# Nanobody variants against a Brevibacillus DUF2935 protein

The target was a DUF2935 domain-containing protein from Brevibacillus.

Target sequence: MEKYWDVMRGMIGLSTTCGEAIELLHERLHQNQIHEMAYLMADIADACNQLEKSTGMISPFLLKDNRLEELTKFRTEILEKLVGAFEQLDQVLAIQVLSSQMIPLQKEWQEEMTRTVVPHVLS

Starting nanobody, numbered sequentially rather than by an antibody scheme: QLQLVESGGGLVQAGGSLRLSCTASGSNHYMGWFRQGPGKEREFVAVIEFSDGIKYYVDSVKGRFTISRDNAKNTLYLQMNSLKSEDTAVYYCAALDEVGGSYTTYWGKGTRVTVSS

Computed backbone of the complex, before any changes:
Amino acid sequence: MEKYWDVMRGMIGLSTTCGEAIELLHERLHQNQIHEMAYLMADIADACNQLEKSTGMISPFLLKDNRLEELTKFRTEILEKLVGAFEQLDQVLAIQVLSSQMIPLQKEWQEEMTRTVVPHVLS
Amino acid sequence: QLQLVESGGGLVQAGGSLRLSCTASGSNHYMGWFRQGPGKEREFVAVIEFSDGIKYYVDSVKGRFTISRDNAKNTLYLQMNSLKSEDTAVYYCAALDEVGGSYTTYWGKGTRVTVSS
């Protein structure tokens, strides 16, 4: 039980950092070539993978009607598209996936975290 | 290390309004308000997220209370309208902040709100 509180606290920090990195990647791709941003893409992918694992660990303890697992699956699908764009050095596609899919989905995910997890962690 | 100081509590008639303030030192990811009524456990009231301004309220105050912040002053506000006797409580400011790679919740000492009929 007590280690799930630590998992939730870690998720808050990691999701905040991940959201900032996603926005930074989008900004940097307007200024830099896509291959120069591979390190940031890798960091984002690692964060998303860790958040997926953490979501699975805490899901049984959240409100039954929460959408966190559903949104996490959507984020994984979008991440696969983004990684594919990086593998093909497709800068236009990477920018489009970030702006039209990843950034909006991450905000929706963060809203669900704020609703379902944060009040417990603060208390 | 992080200090939170609440103000703005007082006595008010039912239907009235109050605005609570909480001044913090330092950087925060989330700030929020909790309250503890007489003989009750502390309960969540509202929270705001720093980067995108995402807000969430407990159902009993939704539409009546508004959480907001001034990032430049690191000050949190709670505007409380249409107050009811069940809103009587000590209101606590809370902040979640990272220190040395760990997130810790910091609490203020509370400010008393009394709603009379």
């Amino acid at each position: 039980m007590e280690k799930y509180w630590d998992v939730m606290r870690g998720m808050i920090g990691l999701s905040t950092t991940c959201g900032e990195a996603i926005e930074l990647l989008h900004e940097r791709l307007h200024q830099n070539q896509i291959h120069e941003m591979a390190y940031l893409m890798a960091d984002i992918a690692d964060a998303c993978n860790q958040l997926e694992k953490s979501t699975g660990m805490i899901s049984p303890f959240l409100l039954k009607d929460n959408r966190l697992e559903e949104l996490t699956k959507f984020r994984t699908e979008i991440l696969e598209k983004l990684v594919g764009a990086f593998e093909q050095l497709d800068q236009v596609l990477a920018i489009q996936v970030l702006s039209s899919q990843m950034i909006p989905l991450q905000k929706e995910w963060q809203e669900e975290m704020t609703r379902t997890v944060v009040p417990h962690v603060l208390s | 290390q992080l200090q939170l100081v609440e103000s703005g509590g007082g006595l008010v008639q039912a239907g009235g309004s109050l605005r609570l303030s909480c001044t913090a030192s330092g950087s925060n990811h989330y700030m929020g308000w909790f309250r503890q009524g007489p003989g009750k456990e502390r309960e969540f009231v509202a929270v705001i997220e720093f980067s995108d301004g995402i807000k969430y309220y407990v159902d009993s105050v939704k539409g009546r209370f508004t959480i907001s912040r001034d990032n430049a002053k690191n000050t949190l506000y709670l505007q409380m309208n249409s107050l009811k006797s069940e809103d009587t409580a000590v209101y606590y400011c809370a902040a979640l902040d990272e220190v040395g790679g760990s997130y810790t919740t910091y609490w203020g000492k509370g400010t008393r709100v009394t709603v009379s009929s």

All structures and binding outcomes here were predicted by computation, and none was measured in an experiment.

## Trial 1: T105I

T105I underperformed the starting design in silico. The binder's T105 had hydrogen-bonded to the backbone of target V121 and rested against target L122. Isoleucine kept the branched shape but lacked the hydroxyl, which may explain why the variant had no reliable binding mode.

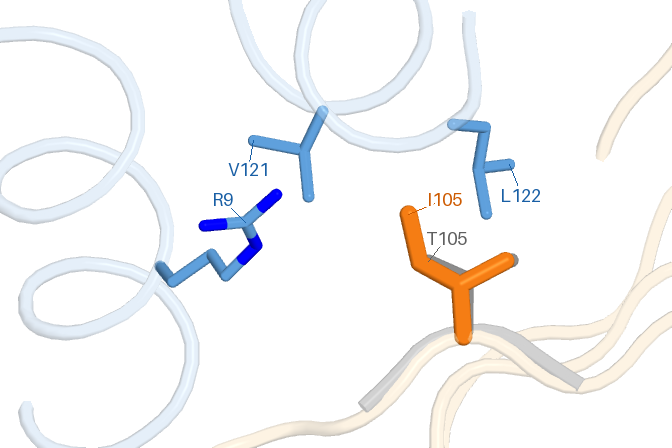
T105I near target R9, V121 and L122, with the old side chain in gray, the new one in orange and target residues in blue. In every panel, a dashed line is a polar contact in that particular model; only those that persist from model to model count as bonds in the text.

## Trial 2: Y30L

Predicted binding was weaker with Y30L. The tyrosine had lain against target I12, T114 and V118 while hydrogen-bonding to Q110 and T114. The variant could not be placed with confidence, plausibly because leucine offered neither the ring's reach nor its polar tip.

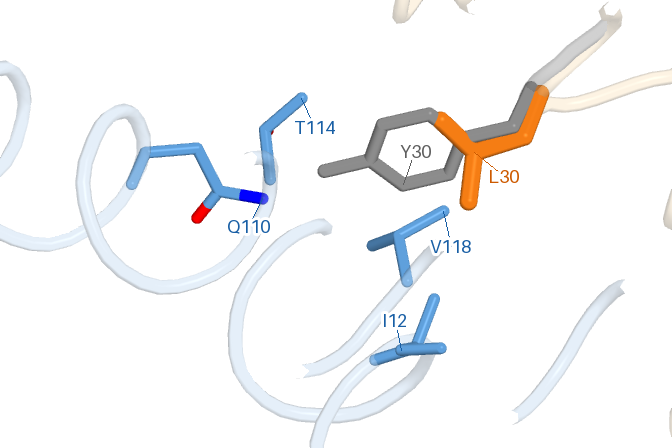
Y30L superposed on the earlier design's pose, with target I12, Q110, T114 and V118.

## Trial 3: L96V

The calculation disfavored L96V. Leucine had made hydrophobic contact with target I12 and V121. Valine, a carbon shorter, may have fallen short of that surface, although the modelled complex was too uncertain to show this.

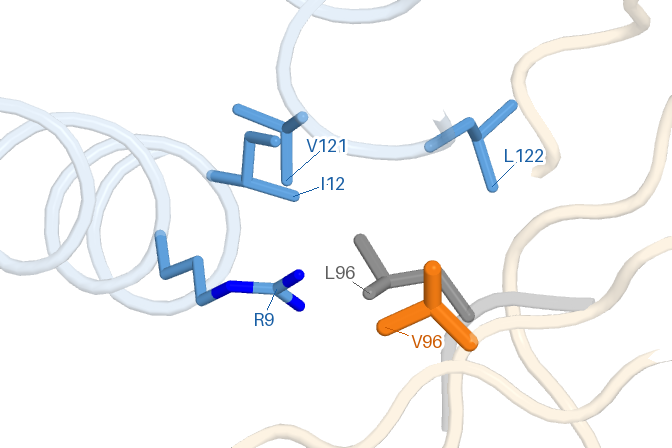
L96V overlaid on the earlier design's pose, with target R9, I12, V121 and L122.

## Trial 4: H29I

H29I outperformed the starting design in silico and became the baseline. Histidine had only grazed target T16, whereas isoleucine settled against target I12. Pairing two aliphatic side chains probably buried more nonpolar surface, on a patch already used by the binder's Y30 and L96.

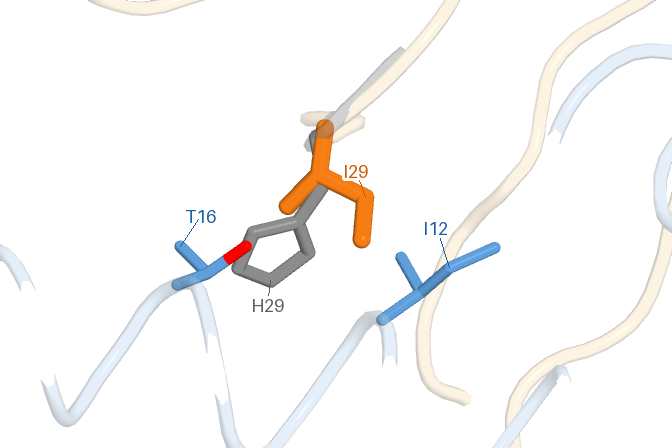
H29I with target I12 and T16.

## Trial 5: I54K

I54K ranked far lower than the H29I baseline. Isoleucine had sat against Q110, E111 and T114 on a target helix. Although lysine could in principle pair with target E111, no dependable complex emerged, suggesting that compact packing mattered more here than charge.

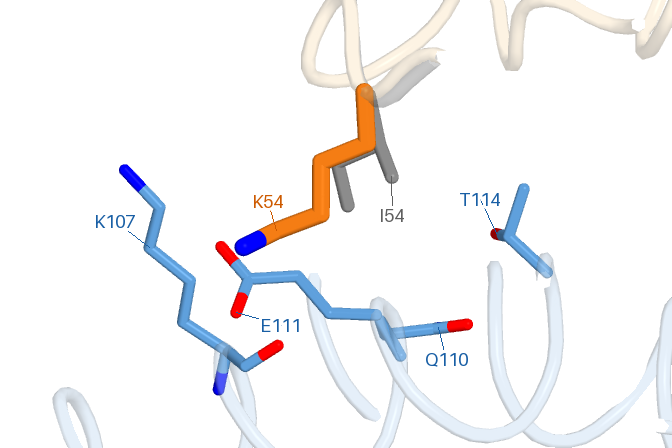
I54K superposed on the earlier design's pose, with target K107, Q110, E111 and T114.

## Trial 6: T105L

With T105L, the nanobody was predicted to bind far worse. In this baseline the threonine hydrogen-bonded to the backbone of both target V121 and L122. A leucine side chain could not serve those polar groups, a likely reason why its placement was left unresolved.

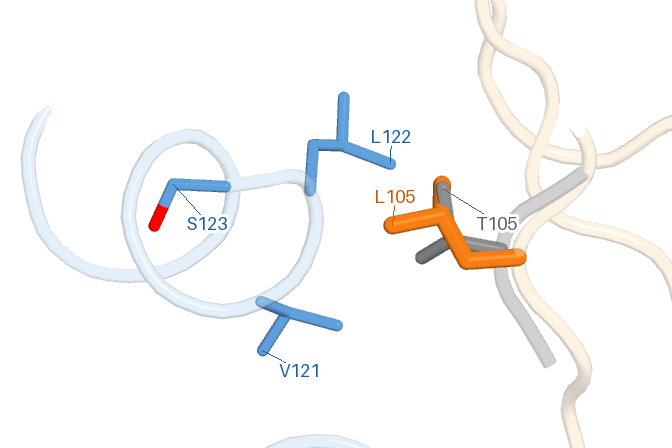
T105L beside target V121, L122 and S123.

## Trial 7: Y56W

Y56W ranked lower than the baseline. Tyrosine had spanned target R115 and P119, but tryptophan retained only R115. Aromatic rings often stack well on proline, and the larger indole apparently could not reproduce that fit.

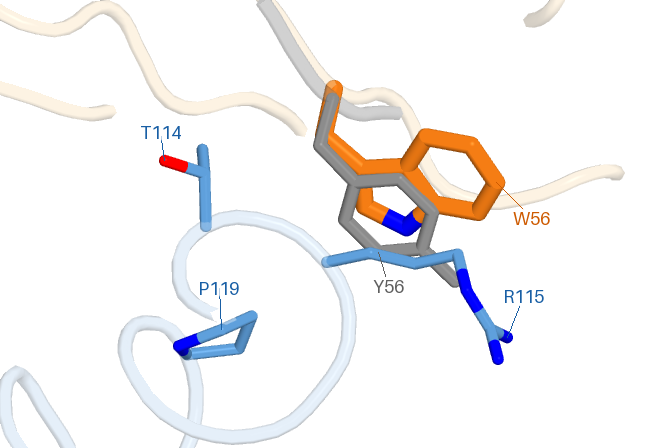
Y56W with target T114, R115 and P119.

## Trial 8: T105W

T105W was strongly disfavored by the calculation. Threonine's hydrogen bonds to the backbone of target V121 and L122 gave way to a complex with no well-defined arrangement. Bulk may have contributed, but the missing hydroxyl was common to isoleucine, leucine and tryptophan.

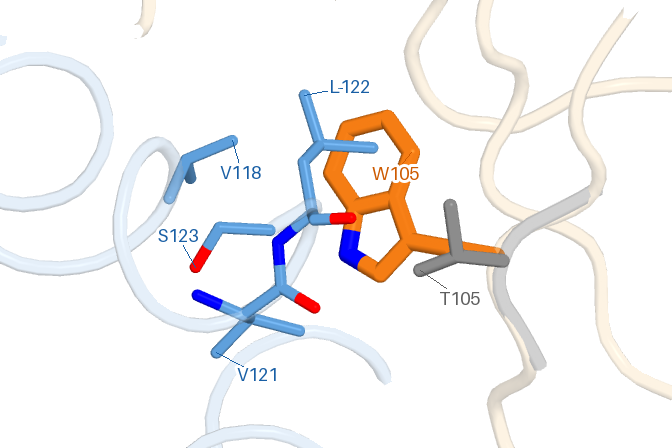
T105W overlaid on the earlier design's pose, with target V118, V121, L122 and S123.

## Trial 9: Y30S

Y30S made predicted binding much weaker. Here tyrosine had covered target I12, T114 and V118 and hydrogen-bonded to T114, while the variant's contacts could not be assigned reliably. Serine kept a hydroxyl, but presumably on too short a side chain to replace either role.

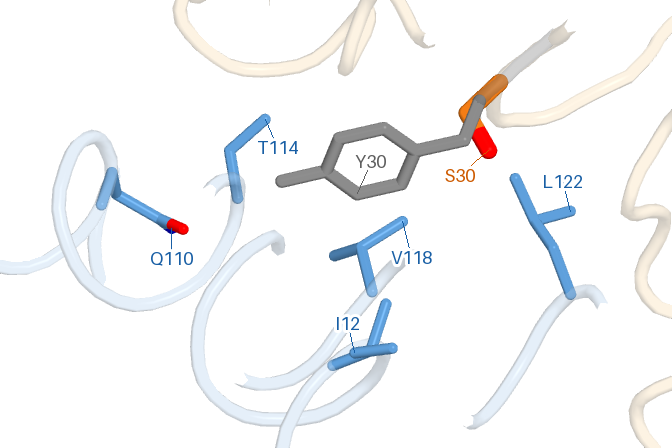
Y30S superposed on the earlier design's pose, with target I12, Q110, T114 and V118.

## Trial 10: D52S

D52S was favored by the calculation and joined H29I in the baseline. Neither residue at position 52 touched the target consistently. Elsewhere, the binder's E49 gained hydrogen bonds to target T16 and Q110 and packed against the latter, while binder L96 lost contact with target V121. Removing a nearby negative charge may have helped E49 settle into the interface.

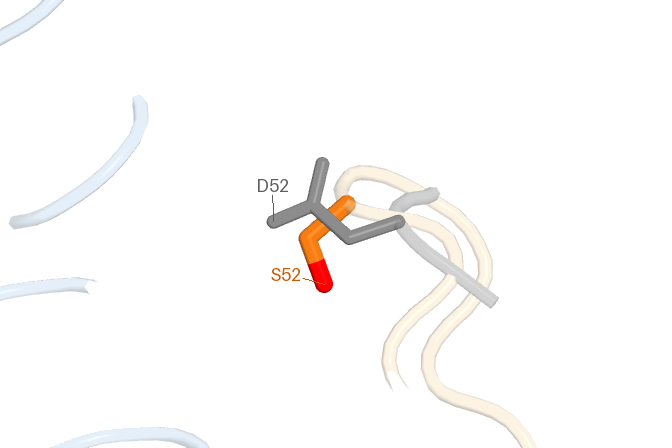
D52S, with no target residue close enough to be drawn.

## Trial 11: E98Q

E98Q ranked about level with the baseline and was not carried forward. Neither glutamate nor glutamine made a persistent target contact, so the charge at this position seemed to matter little.

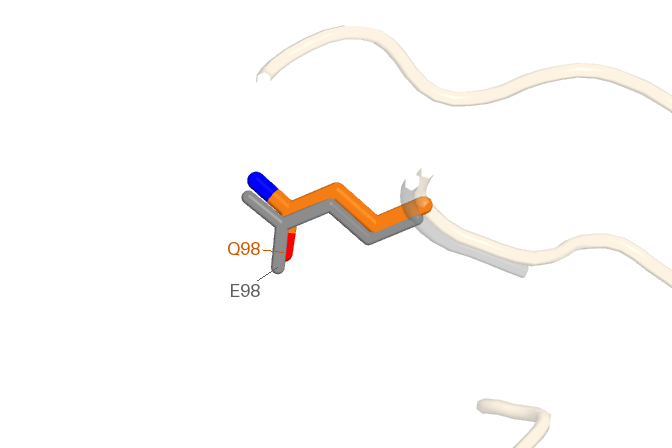
E98Q, with no target residue near enough to show.

## Trial 12: I29T

The I29T variant underperformed in silico. Threonine leaned on target T16 instead of I12. The binder's E49 also lost its hydrogen bond and packing with target Q110, and binder L96 lost target L122. As with histidine, a more polar residue at position 29 seemed less able to engage target I12.

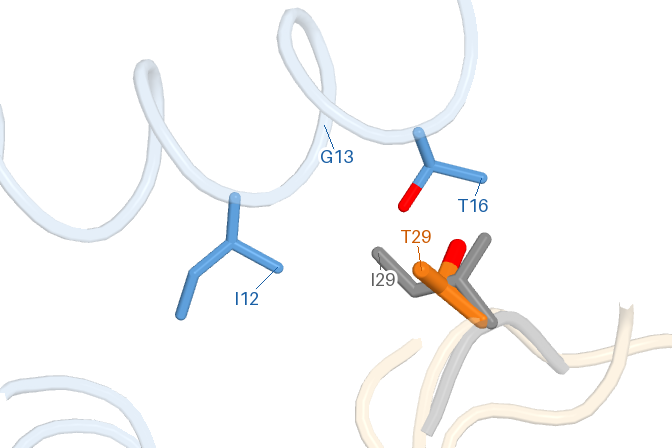
I29T with target I12, G13 and T16.

## Trial 13: I54L

I54L was predicted to bind far worse than the baseline. Isoleucine had fitted against target Q110, E111 and T114, yet its isomer yielded no trustworthy pose. Taken with I54K, this suggested that the site depended on isoleucine's β-branched shape and that hydrophobicity alone was insufficient.

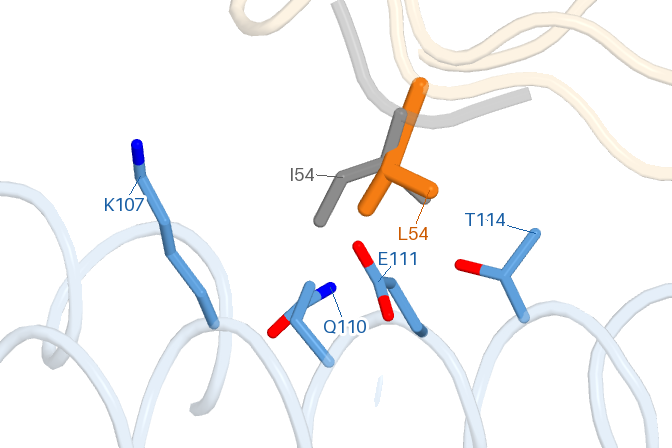
I54L beside target K107, Q110, E111 and T114.

## Trial 14: Y30S

Y30S, now on the H29I/D52S baseline, again ranked far lower. Tyrosine had contacted target I12, T114 and V118 and hydrogen-bonded to both Q110 and T114. The serine variant once more lacked a convincing binding mode, so D52S evidently did not compensate for the missing ring.

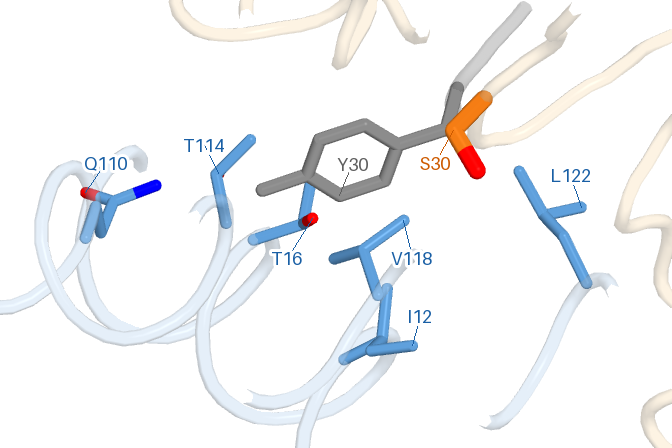
Y30S with target I12, T16, Q110, T114, V118 and L122.

## Trial 15: Y30D

The calculation heavily disfavored Y30D. In place of tyrosine's packing and its hydrogen bonds to target Q110 and T114, there was no interface that could be read with confidence. Aspartate, like leucine and serine, probably lacked the reach, and its charge would be costly beside target I12 and V118.

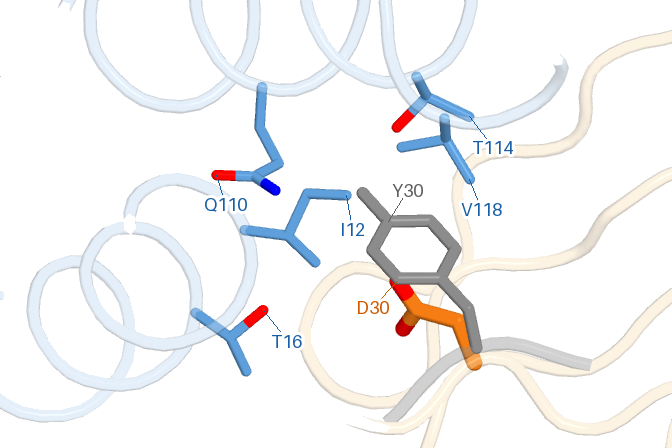
Y30D overlaid on the earlier design's pose, with target I12, T16, Q110, T114 and V118.

## Trial 16: N28T

Predicted binding was stronger with N28T, which was added to the baseline. Neither asparagine nor threonine held a steady contact with the target, so the contacts did not explain the gain. An effect on the binder loop carrying I29 and Y30 was possible, but speculative.

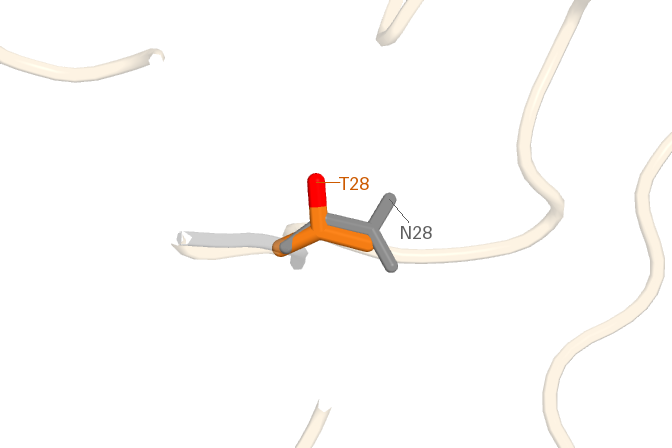
N28T, with no target residue within drawing distance.

## Trial 17: A95M

A95M ranked lower than the N28T/H29I/D52S baseline. Both alanine and methionine only brushed target L122, but the binder's T105 lost its hydrogen bond to the backbone of target V121. The extra bulk may have disturbed that neighboring interaction without adding useful packing.

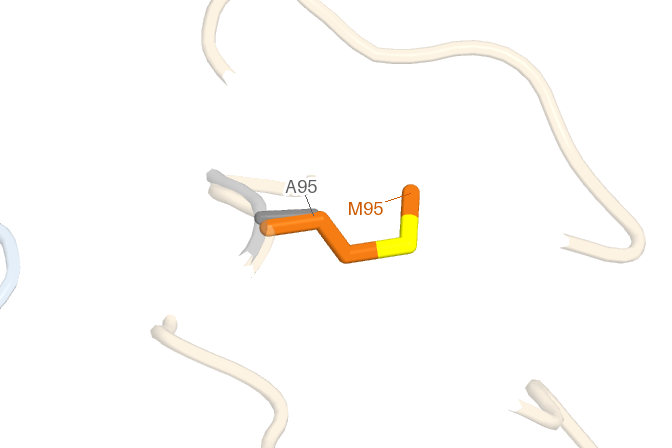
A95M, with no target residue close enough to appear.

## Trial 18: L96V

On this baseline, L96V underperformed by a wide margin in silico. Leucine had bridged target I12 and L122, whereas valine reached only L122. Binder I29 also lost target I12, and target Q110 lost its hydrogen bond from binder Y30 and its packing with binder E49. A new contact between binder Y103 and target G10 did not make up for this. The shorter side chain seemed to loosen the surrounding interface, consistent with the outcome of trial 3.

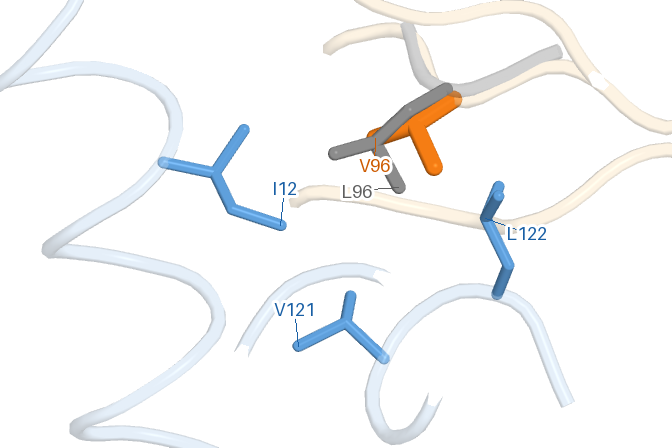
L96V with target I12, V121 and L122.

## The resulting design and the target's preferences

The best design overall carried N28T/H29I/D52S. It ranked far higher than the start, and its interface was predicted with confidence.

Final sequence: QLQLVESGGGLVQAGGSLRLSCTASGSTIYMGWFRQGPGKEREFVAVIEFSSGIKYYVDSVKGRFTISRDNAKNTLYLQMNSLKSEDTAVYYCAALDEVGGSYTTYWGKGTRVTVSS

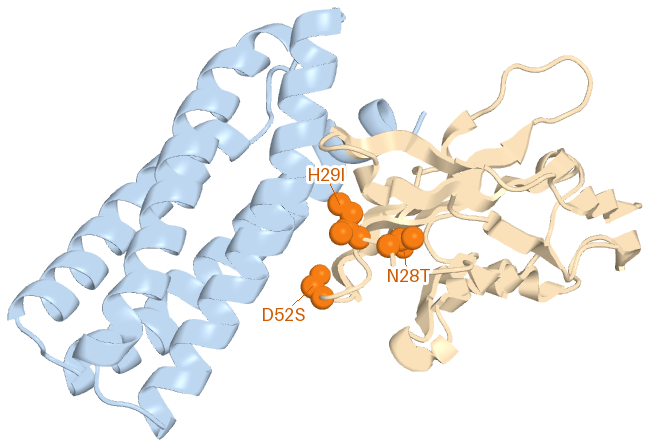
The whole final complex, with the target in pale blue, the binder in pale orange and the side chains that differ from the start as orange spheres.

On this largely helical site, the predictions favored closely fitted nonpolar packing supported by hydrogen bonds. Around target I12, they preferred aliphatic binder residues with enough reach: isoleucine at 29 and leucine at 96. They favored tyrosine at 30, with its ring against target I12 and V118 and hydrogen bonds to Q110 and T114. They also favored β-branched isoleucine at 54, tyrosine at 56 across target R115 and P119, and the small, hydroxyl-bearing threonine at 105 beside the backbone of target V121 and L122.

Binder F34, F44, V47 and W107 covered the target's C-terminal stretch, while binder E49, S51 and Y103 met the target's helical surface from R9 to E20, though none of these positions was varied. Away from direct contact, the calculation preferred threonine at 28 and serine at 52. It disfavored smaller side chains at 30 and 96, polar ones at 29, purely hydrophobic ones at 105, added bulk at 56 and 95, and either lysine or leucine at 54.